The binder covers a helical surface of a type II toxin-antitoxin system RelE/ParE family toxin from Rhizobium rhizogenes. Charged and polar side chains lie there alongside a hydrophobic patch of valine, leucine and tryptophan.

Target sequence: MERHIGTHARRSIAPRRGGEQLGSCSNNAAFPYRAYRADLEKIVGYIAQNNLTAALAMWDEIEAQVERLRDFPHSGRIGRLPGTRELVVTRTSFLVVYRVEDNIELIRVLHGAQQWPPVDSE

The binder is a nanobody of 118 residues, which starts as: EVQLQASGGGLVQPGGSLRLSCAASGINVRYVLTSWYRQAPGKQREVVATIFRDGSTNYQDSVEGRFTISRDMAKNTVYLQMNSLKPEDTAVYFCNALYFGRRATEYWGQGTQVTVSS

Structure prediction before any mutation:
């Protein structure tokens, strides 16, 4: 069951997770949205069905490449959704959609052929 | 220390049912991806069913409709209900948990034998 996107797109791209402060930061520059984490868990879980070792390596590789955004926040290309950037995850077919604010906000993980941004919620 | 304890295997006739349990300690089933794997003699270990952190599930084609993975967060336990069992379901079944932090970490339980035969 999908989420409703309001008619005015008021919540098309969610604000910071939970809306609360960047809390206790173990001083991470990156703040993952719930949808980002869910995307990534599904991707890795799907891969694990056929190759658990590759799935674990995929998780570690994506986390490592995303970590580099702390030092190079503008290294991703200008994103299709205004205000965002897209990190092409090298050696994979995935893209990380993110935004540079006070911190790096990790919004979604997309397969390269996946439609983005969403057009309608029906 | 993290520990997954699989149990509930046994001998059953074709068409019968069993429920496997994977009791976790040292980790919380709410925050991990949990899968049941099985391995028949001479075959590679294969995933049978997965329950994701958000509660959604995925099944190997050969068991979909017959097996159901579920979890009880109060008991910190993941279950595999196996119905309409067939001889080809005979295998050692293992539970596996994946924790996705900065690095992915895997945990395995000991196997429990399921034998389906007349």
């Amino acid at each position: 069951m999908e989420r409703h996107i309001g008619t005015h797109a008021r919540r098309s791209i969610a604000p910071r997770r939970g809306g609360e402060q960047l809390g206790s930061c173990s001083n991470n520059a990156a703040f993952p949205y719930r949808a980002y984490r869910a995307d990534l868990e599904k991707i890795v879980g799907y891969i694990a069905q056929n190759n658990l070792t590759a799935a674990l390596a995929m998780w570690d590789e994506i986390e490592a490449q995303v970590e580099r955004l702390r030092d190079f926040p503008h290294s991703g290309r200008i994103g299709r959704l205004p205000g965002t950037r897209e990190l092409v995850v090298t050696r994979t077919s995935f893209l990380v959609v993110y935004r540079v604010e006070d911190n790096i906000e990790l919004i979604r993980v997309l397969h390269g052929a996946q439609q983005w941004p969403p057009v309608d919620s029906e | 220390e993290v520990q997954l304890q699989a149990s509930g295997g046994g001998l059953v006739q074709p068409g019968g049912s069993l429920r496997l349990s994977c009791a976790a300690s040292g980790i919380n089933v709410r925050y991990v991806l949990t899968s049941w794997y099985r391995q028949a003699p001479g075959k590679q270990r294969e995933v049978v069913a997965t329950i994701f952190r958000d509660g959604s599930t995925n099944y190997q084609d050969s068991v979909e409709g017959r097996f159901t993975i579920s979890r009880d967060m109060a008991k910190n336990t993941v279950y595999l209900q196996m119905n309409s069992l067939k001889p080809e379901d005979t295998a050692v079944y293992f539970c596996n948990a994946l924790y996705f932090g900065r690095r992915a970490t895997e945990y395995w339980g000991q196997g429990t034998q399921v034998t389906v035969s007349s």

Residues are numbered sequentially along each chain, not by an antibody scheme, and belong to the binder unless assigned to the target. All structures and outcomes here are computed predictions, not measurements. Each round is compared with the parent sequence, the best design up to that point, and its substitutions carry forward only if it comes out ahead.

What happens in round 1, with Phe100 to Gly and Arg103 to Lys in CDR3?

Result: Predicted binding is reduced. Phe100 lies against target Glu41, Val44 and Trp59 and has a backbone hydrogen bond to target Arg37, whereas glycine only grazes the tryptophan. Lys103 keeps the salt bridge to target Asp60, but the binder shifts and other CDR3 contacts break. Removing the large hydrophobic side chain is the likelier cause, though the pair is not separated.

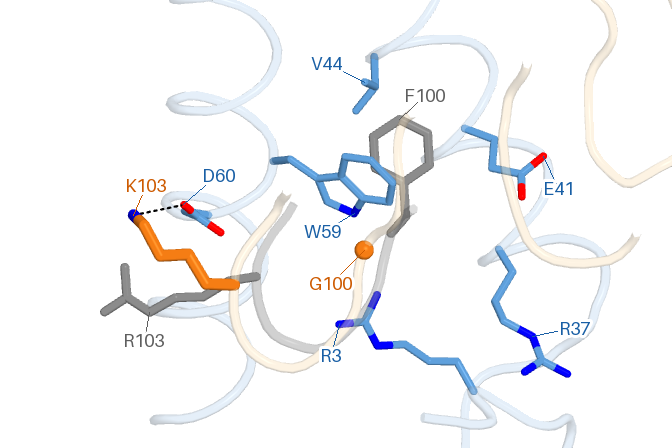
Phe100 to Gly and Arg103 to Lys, with old side chains in gray, new ones in orange, and target residues including Glu41, Val44, Trp59 and Asp60 in blue. These views use one predicted model apiece and draw its polar contacts as dashes; the description keeps to bonds found in a majority of the models.

How does round 2 fare, with Asn58 to Ser in CDR2 and Gly101 to Lys in CDR3?

Result: The variant is a poorer predicted binder. Ser58 still hydrogen bonds to target Gln49, and Lys101 retains the backbone hydrogen bond to target Trp59, so the contacts do not explain the loss. Possibly the loop benefits from the backbone freedom of glycine.

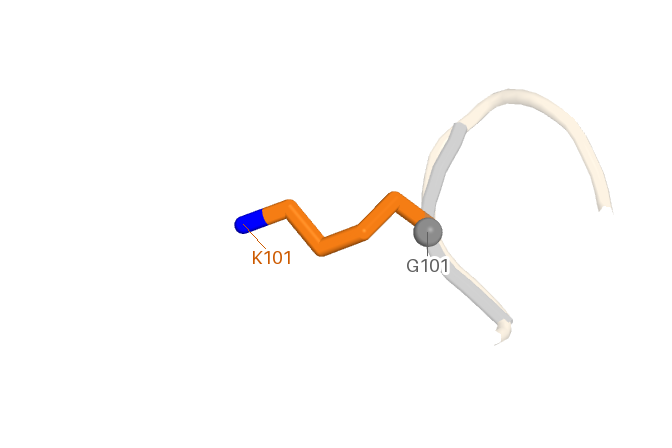
Gly101 to Lys, with no target residue near enough to be drawn.

What does Leu33 to Ile in CDR1 do in round 3?

Result: Computed binding goes down. Leucine only brushes target Glu41 and Gly45, while isoleucine rests against the glutamate. Meanwhile Phe100 loses its contact with that glutamate, and Arg102 its salt bridge to target Glu67. A side chain branched closer to the backbone may gain its local contact by unsettling CDR3.

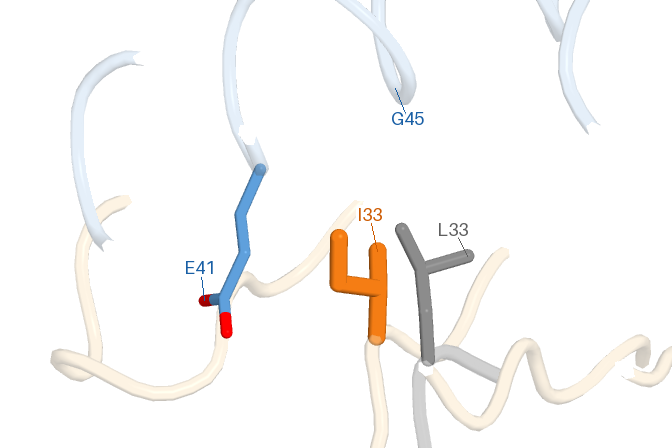
Leu33 to Ile beside target Glu41 and Gly45.

Round 4 changes Phe52 to Gln in CDR2. What follows?

Result: Predicted binding is greatly reduced. The phenyl ring lies on target Lys42 and Gly45, but glutamine makes only faint contact with target Glu41 and Lys42, and Ser56 loses its hydrogen bond to that lysine. A glycine leaves a shallow hollow on a helix, which a flat ring probably covers better than a flexible polar chain.

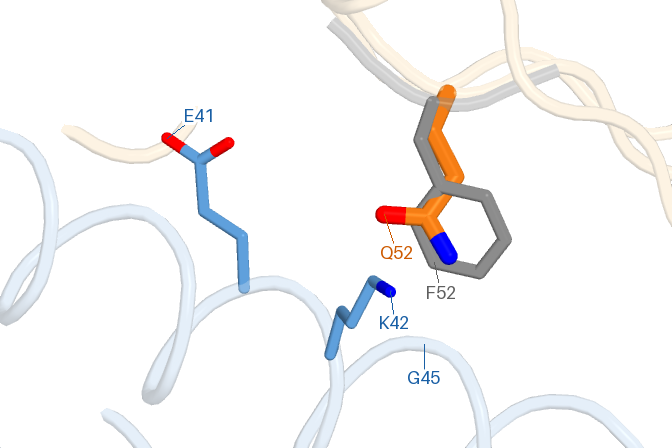
Phe52 to Gln with target Glu41, Lys42 and Gly45.

What comes of pairing Phe52 to Leu with Arg102 to Ser, in CDR3, in round 5?

Result: The variant comes out far behind in the prediction. It gives up the ring over target Lys42 and Gly45, along with an arginine that pairs with target Glu67 while sitting near the like charge of target Arg70. The binder cannot be placed reliably, so its new contacts are unknown.

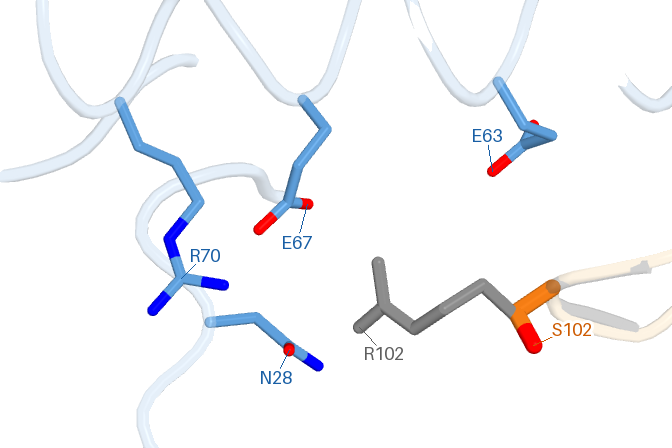
Arg102 to Ser, with the variant laid onto the parent's pose, near target Glu63, Glu67 and Arg70.

In round 6, what is the effect of Arg53 to Trp in CDR2 with Gly101 to Asn?

Result: The pair is computed to be unfavorable. Tryptophan still leans on target Glu41 but cannot form arginine's salt bridge, while Asn101 keeps the backbone hydrogen bond to target Trp59. The cost could come from a bulky ring replacing a polar partner for the glutamate, from losing the glycine, or from both.

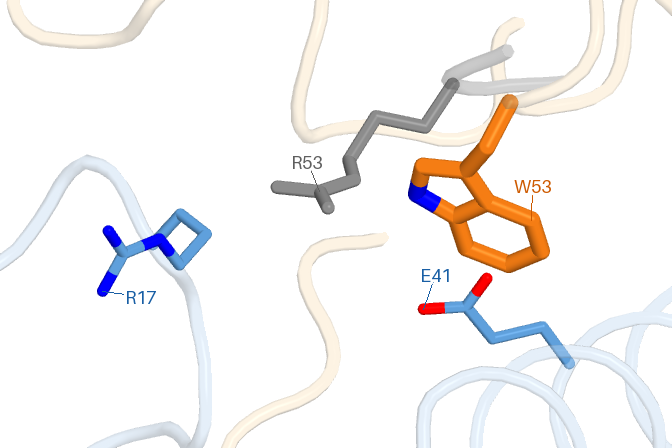
Arg53 to Trp with target Arg17 and Glu41.

How do Arg53 to Lys and Phe100 to Ile perform in round 7?

Result: Computed binding goes down sharply. In the parent sequence, Arg53 pairs with target Glu41 and Phe100 reaches target Val44 and Trp59. The variant keeps a positive charge and a hydrophobic group at these positions, yet yields no dependable pose. Side-chain shape may matter as well as chemical class, but neither substitution can be singled out.

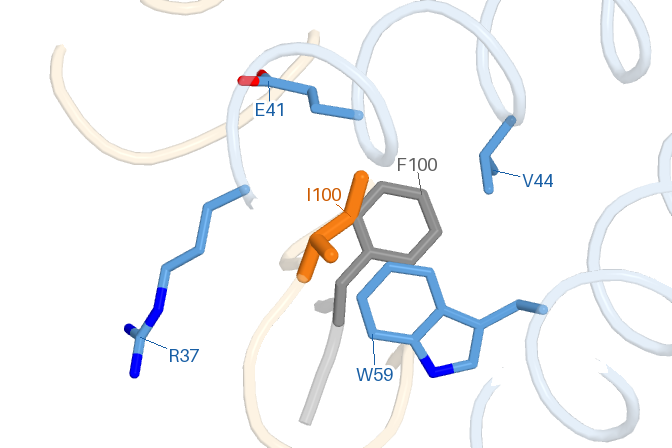
Phe100 to Ile with target Arg37, Glu41, Val44 and Trp59.

What about round 8, with Phe100 to Glu and Ala104 to Ile, both in CDR3?

Result: This is a far poorer predicted binder. Its placement is too uncertain to read contacts from, so any explanation rests on the parent's structure. Glutamate would bring a negative charge next to target Glu41 and the hydrophobic patch, and isoleucine may crowd the spot where alanine fits against target Leu56 and Trp59.

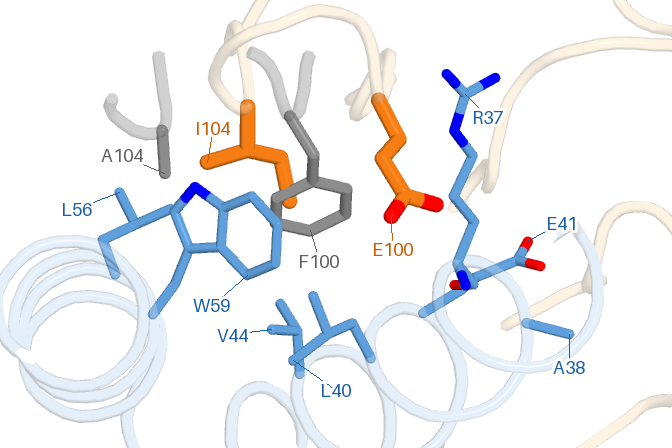
Phe100 to Glu and Ala104 to Ile among target residues including Glu41, Val44, Leu56 and Trp59.

Round 9 combines Leu98 to Val with Gly101 to Ser in CDR3. How does it compare?

Result: It comes out behind in the prediction. Val98 touches target Leu56 where leucine touches target Leu52, and Ser101 preserves the backbone hydrogen bond to target Trp59. The shorter side chain may cover the patch less well. Replacing Gly101 again accompanies a loss, though again with a second substitution present.

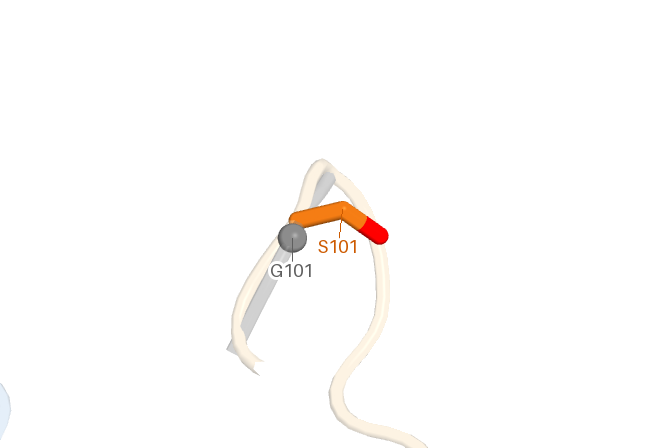
Gly101 to Ser, with no target residue within drawing range.

What do Asn58 to Tyr and Arg102 to Gly bring in round 10?

Result: Predicted binding is reduced. Tyr58 rests on target Gln49 without asparagine's hydrogen bond, and Gly102 cannot form the salt bridge to target Glu67. Nearby, Gly101 loses its backbone hydrogen bond to target Trp59 and Ala104 its contact with target Leu56, which suggests that consecutive glycines may loosen the loop.

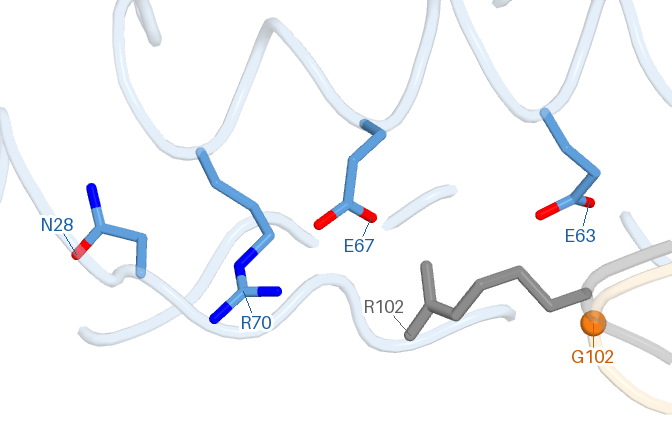
Arg102 to Gly near target Glu63, Glu67 and Arg70.

Where does round 11 land, with Phe100 to Leu and Glu106 to Ser in CDR3?

Result: Predicted binding is improved, and both substitutions enter the parent sequence. Leu100 keeps phenylalanine's contacts with target Arg37, Glu41, Val44 and Trp59, and Ser106 stays against target Leu56. Leu33 and Phe52 settle onto target Glu41, Leu98 moves from target Leu52 to Leu56, and Arg103 loses its salt bridge to target Asp60. Leucine may fit more easily, or a small neutral residue may suit the hydrophobic patch better than glutamate. The credit belongs to the pair.

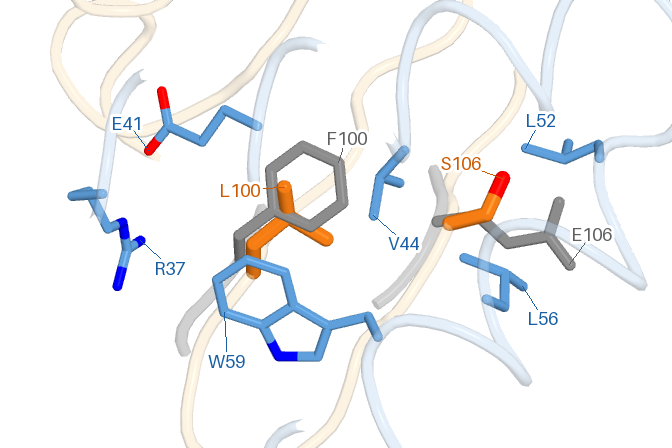
Phe100 to Leu and Glu106 to Ser with target residues including Glu41, Val44, Leu56 and Trp59.

What happens with Asn28 to Ser in CDR1 and Thr105 to Glu in CDR3 in round 12?

Result: Predicted binding is essentially unchanged, so neither is kept. Position 28 has no lasting contact with the target in either form, and position 105 loses only a glancing touch on target Leu56. Both appear peripheral to the interface.

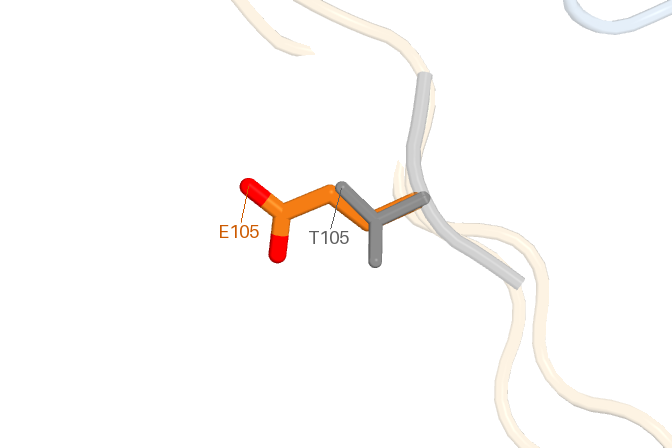
Thr105 to Glu, with no target residue close enough to show.

How does Arg53 to Thr fare on its own in round 13?

Result: Computed binding goes up, and Thr53 joins the parent sequence. Arginine forms a salt bridge with target Glu41 but also sits near the positive charge of target Arg37. Threonine stays against the glutamate and makes both side-chain and backbone hydrogen bonds with it. A short neutral donor probably satisfies the glutamate while avoiding repulsion from its neighbor.

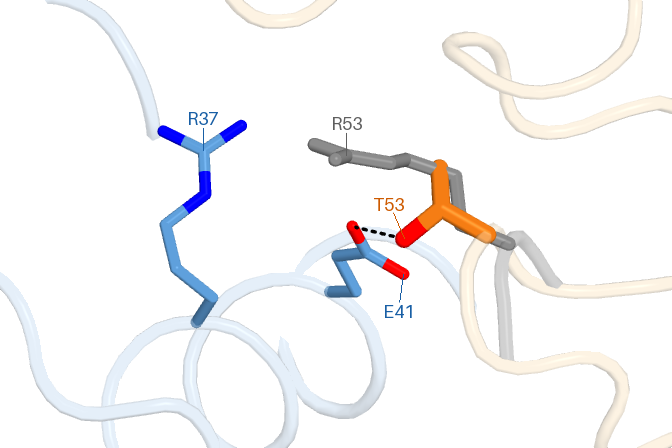
Arg53 to Thr beside target Arg37 and Glu41.

Round 14 makes Phe52 to Tyr and Asp54 to Glu in CDR2. What is the outcome?

Result: The variant comes out about level in the prediction and is not kept. Tyrosine holds the ring's contacts with target Glu41 and Lys42 and adds target Gly45. Asp54 hardly meets the target in this parent, while the longer Glu54 forms a salt bridge with target Lys42 but approaches the negative target Glu41. Attraction and repulsion may cancel.

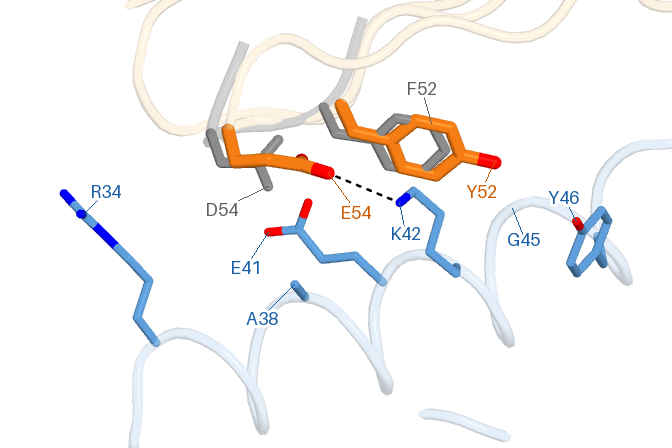
Phe52 to Tyr and Asp54 to Glu with target residues including Ala38, Glu41, Lys42 and Gly45.

What do Phe52 to Leu and Thr53 to Val do in round 15?

Result: Together they are computed to be unfavorable. Leu52 still touches target Lys42, but both it and Leu33 lose contact with target Glu41. Valine resembles threonine in shape and stays against that glutamate, but it lacks the hydroxyl and the hydrogen bonds disappear. The missing ring and the missing hydroxyl are both plausible causes.

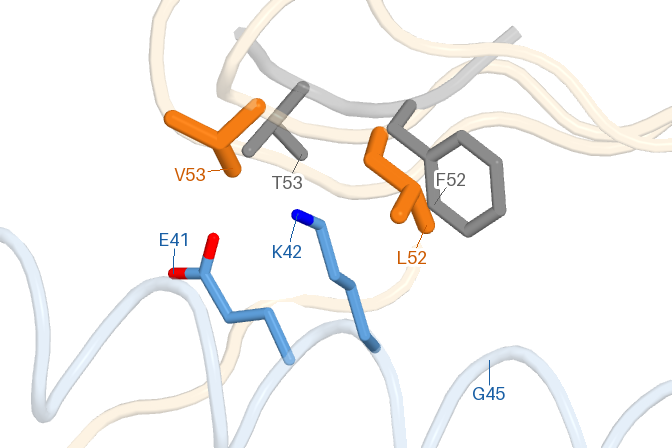
Phe52 to Leu and Thr53 to Val with target Glu41, Lys42 and Gly45.

In round 16, what follows from Asn96 to Trp and Ala104 to Leu in CDR3?

Result: Computed binding goes down steeply. Asn96 only skims target Leu52, whereas tryptophan meets target Ala48. Leu104 adds target Val44 and Ala55 to alanine's contacts but loses the backbone hydrogen bond to target Asp60. The binder shifts, breaking the bond from Gly101 to target Trp59 and drawing Leu98 and Ser106 off target Leu56. The added bulk seems to make new contacts by prying the loop from its seat.

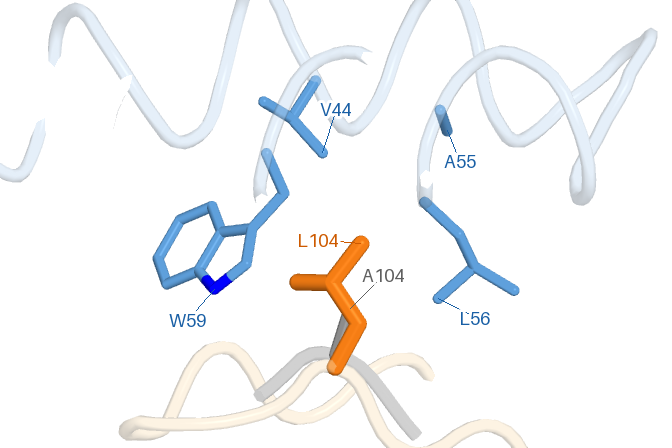
Ala104 to Leu, with the parent laid onto the new pose, near target Val44, Ala55, Leu56 and Trp59.

How does round 17 turn out, with Phe52 to Asp and Thr53 to Gly?

Result: The variant is a much poorer predicted binder. Asp52 finds no stable contact where the ring covers target Glu41 and Lys42. Gly53 loses threonine's hydrogen bonds to the glutamate, and Leu33 loses touch with it too. CDR2 appears to give up much of its hold on this helix.

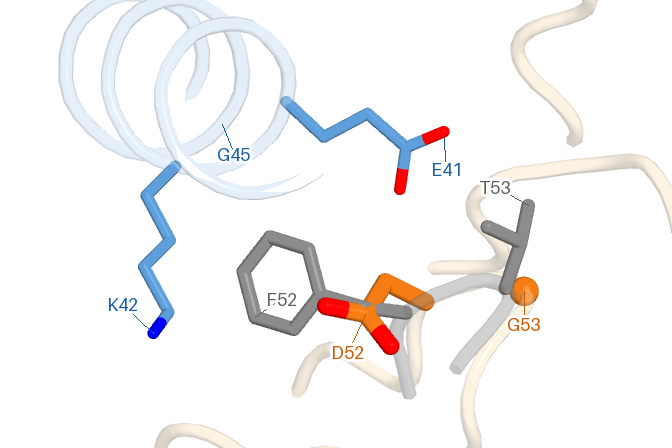
Phe52 to Asp and Thr53 to Gly with target Glu41, Lys42 and Gly45.

What comes of Phe52 to Tyr together with Leu98 to Ile in round 18?

Result: The pair comes out ahead in the prediction and enters the parent sequence. Tyr52 again adds target Gly45 to the ring's contacts, and Ile98 spans target Leu52 and Leu56, where leucine reaches only the latter. Tyrosine brings no net gain in round 14, which hints that the broader hydrophobic contact of Ile98 matters, but neither substitution is tested alone.

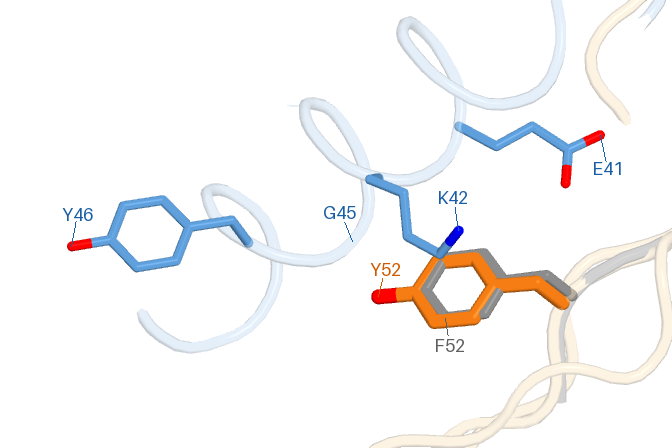
Phe52 to Tyr with target Glu41, Lys42, Gly45 and Tyr46.

What does Asp54 to Glu do by itself in round 19?

Result: Predicted binding is about unchanged, and Asp54 stays. Aspartate only grazes target Ala38 and Lys42. As in round 14, glutamate gains a salt bridge to that lysine while nearing the like charge of target Glu41, and the effects probably offset each other.

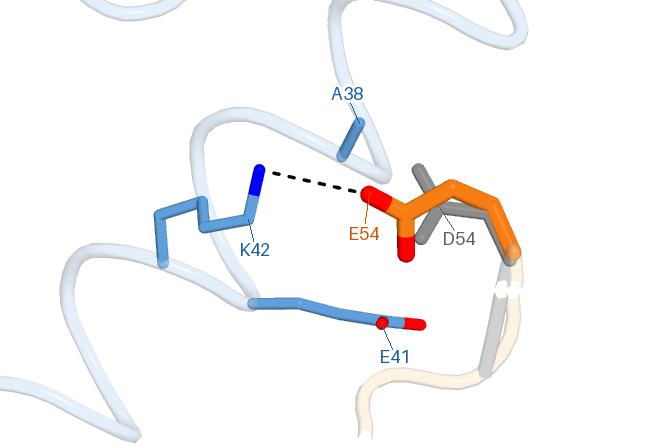
Asp54 to Glu with target Ala38, Glu41 and Lys42.

The best design overall is that of round 18, which carries Phe52 to Tyr, Arg53 to Thr, Leu98 to Ile, Phe100 to Leu and Glu106 to Ser. It is a far better predicted binder than the starting design, and its interface is modelled with confidence.

Final sequence: EVQLQASGGGLVQPGGSLRLSCAASGINVRYVLTSWYRQAPGKQREVVATIYTDGSTNYQDSVEGRFTISRDMAKNTVYLQMNSLKPEDTAVYFCNAIYLGRRATSYWGQGTQVTVSS

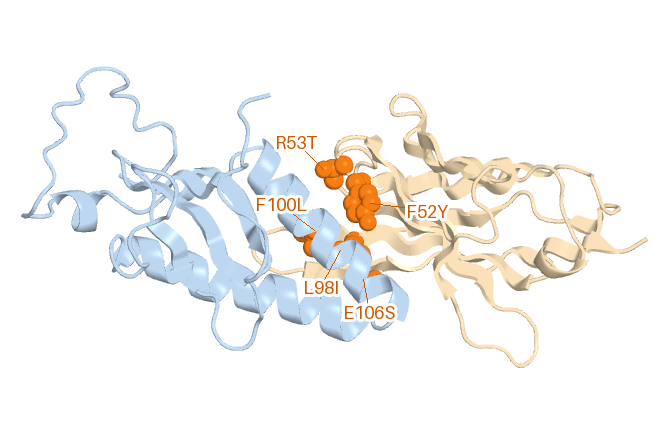
The whole final complex, with the target in pale blue, the binder in pale orange, and side chains that differ from the start as orange spheres.

On the hydrophobic part of this target, the predictions favor a closely fitted CDR3 with small and medium side chains. Leu100 covers target Val44 and Trp59, Ile98 spans target Leu52 and Leu56, and Ala104, Ser106 and framework Trp108 fill in around them. Backbone hydrogen bonds tie positions 100, 101 and 104 to target Arg37, Trp59 and Asp60 respectively, and in the final model Arg103 again forms a salt bridge with that aspartate.

On the more polar part, they favor an aromatic ring at position 52 over target Glu41, Lys42 and Gly45, and a short, neutral hydrogen bond donor at position 53 for the glutamate, which Leu33 also touches. Ser56 and Asn58 supply hydrogen bonds to target Lys42 and Gln49, with framework Val47 against the glutamine.

The predictions argue against losing the ring at position 52 or placing isoleucine at 33. With less certainty, because the substitutions come in pairs, they also disfavor replacing Gly101 or Arg102, adding bulk at 96 and 104, and putting glycine, glutamate or isoleucine at 100. Where the target's opposite charges sit side by side, an extra salt bridge brings no clear predicted gain, so a charged side chain should be weighed against all of its neighbors.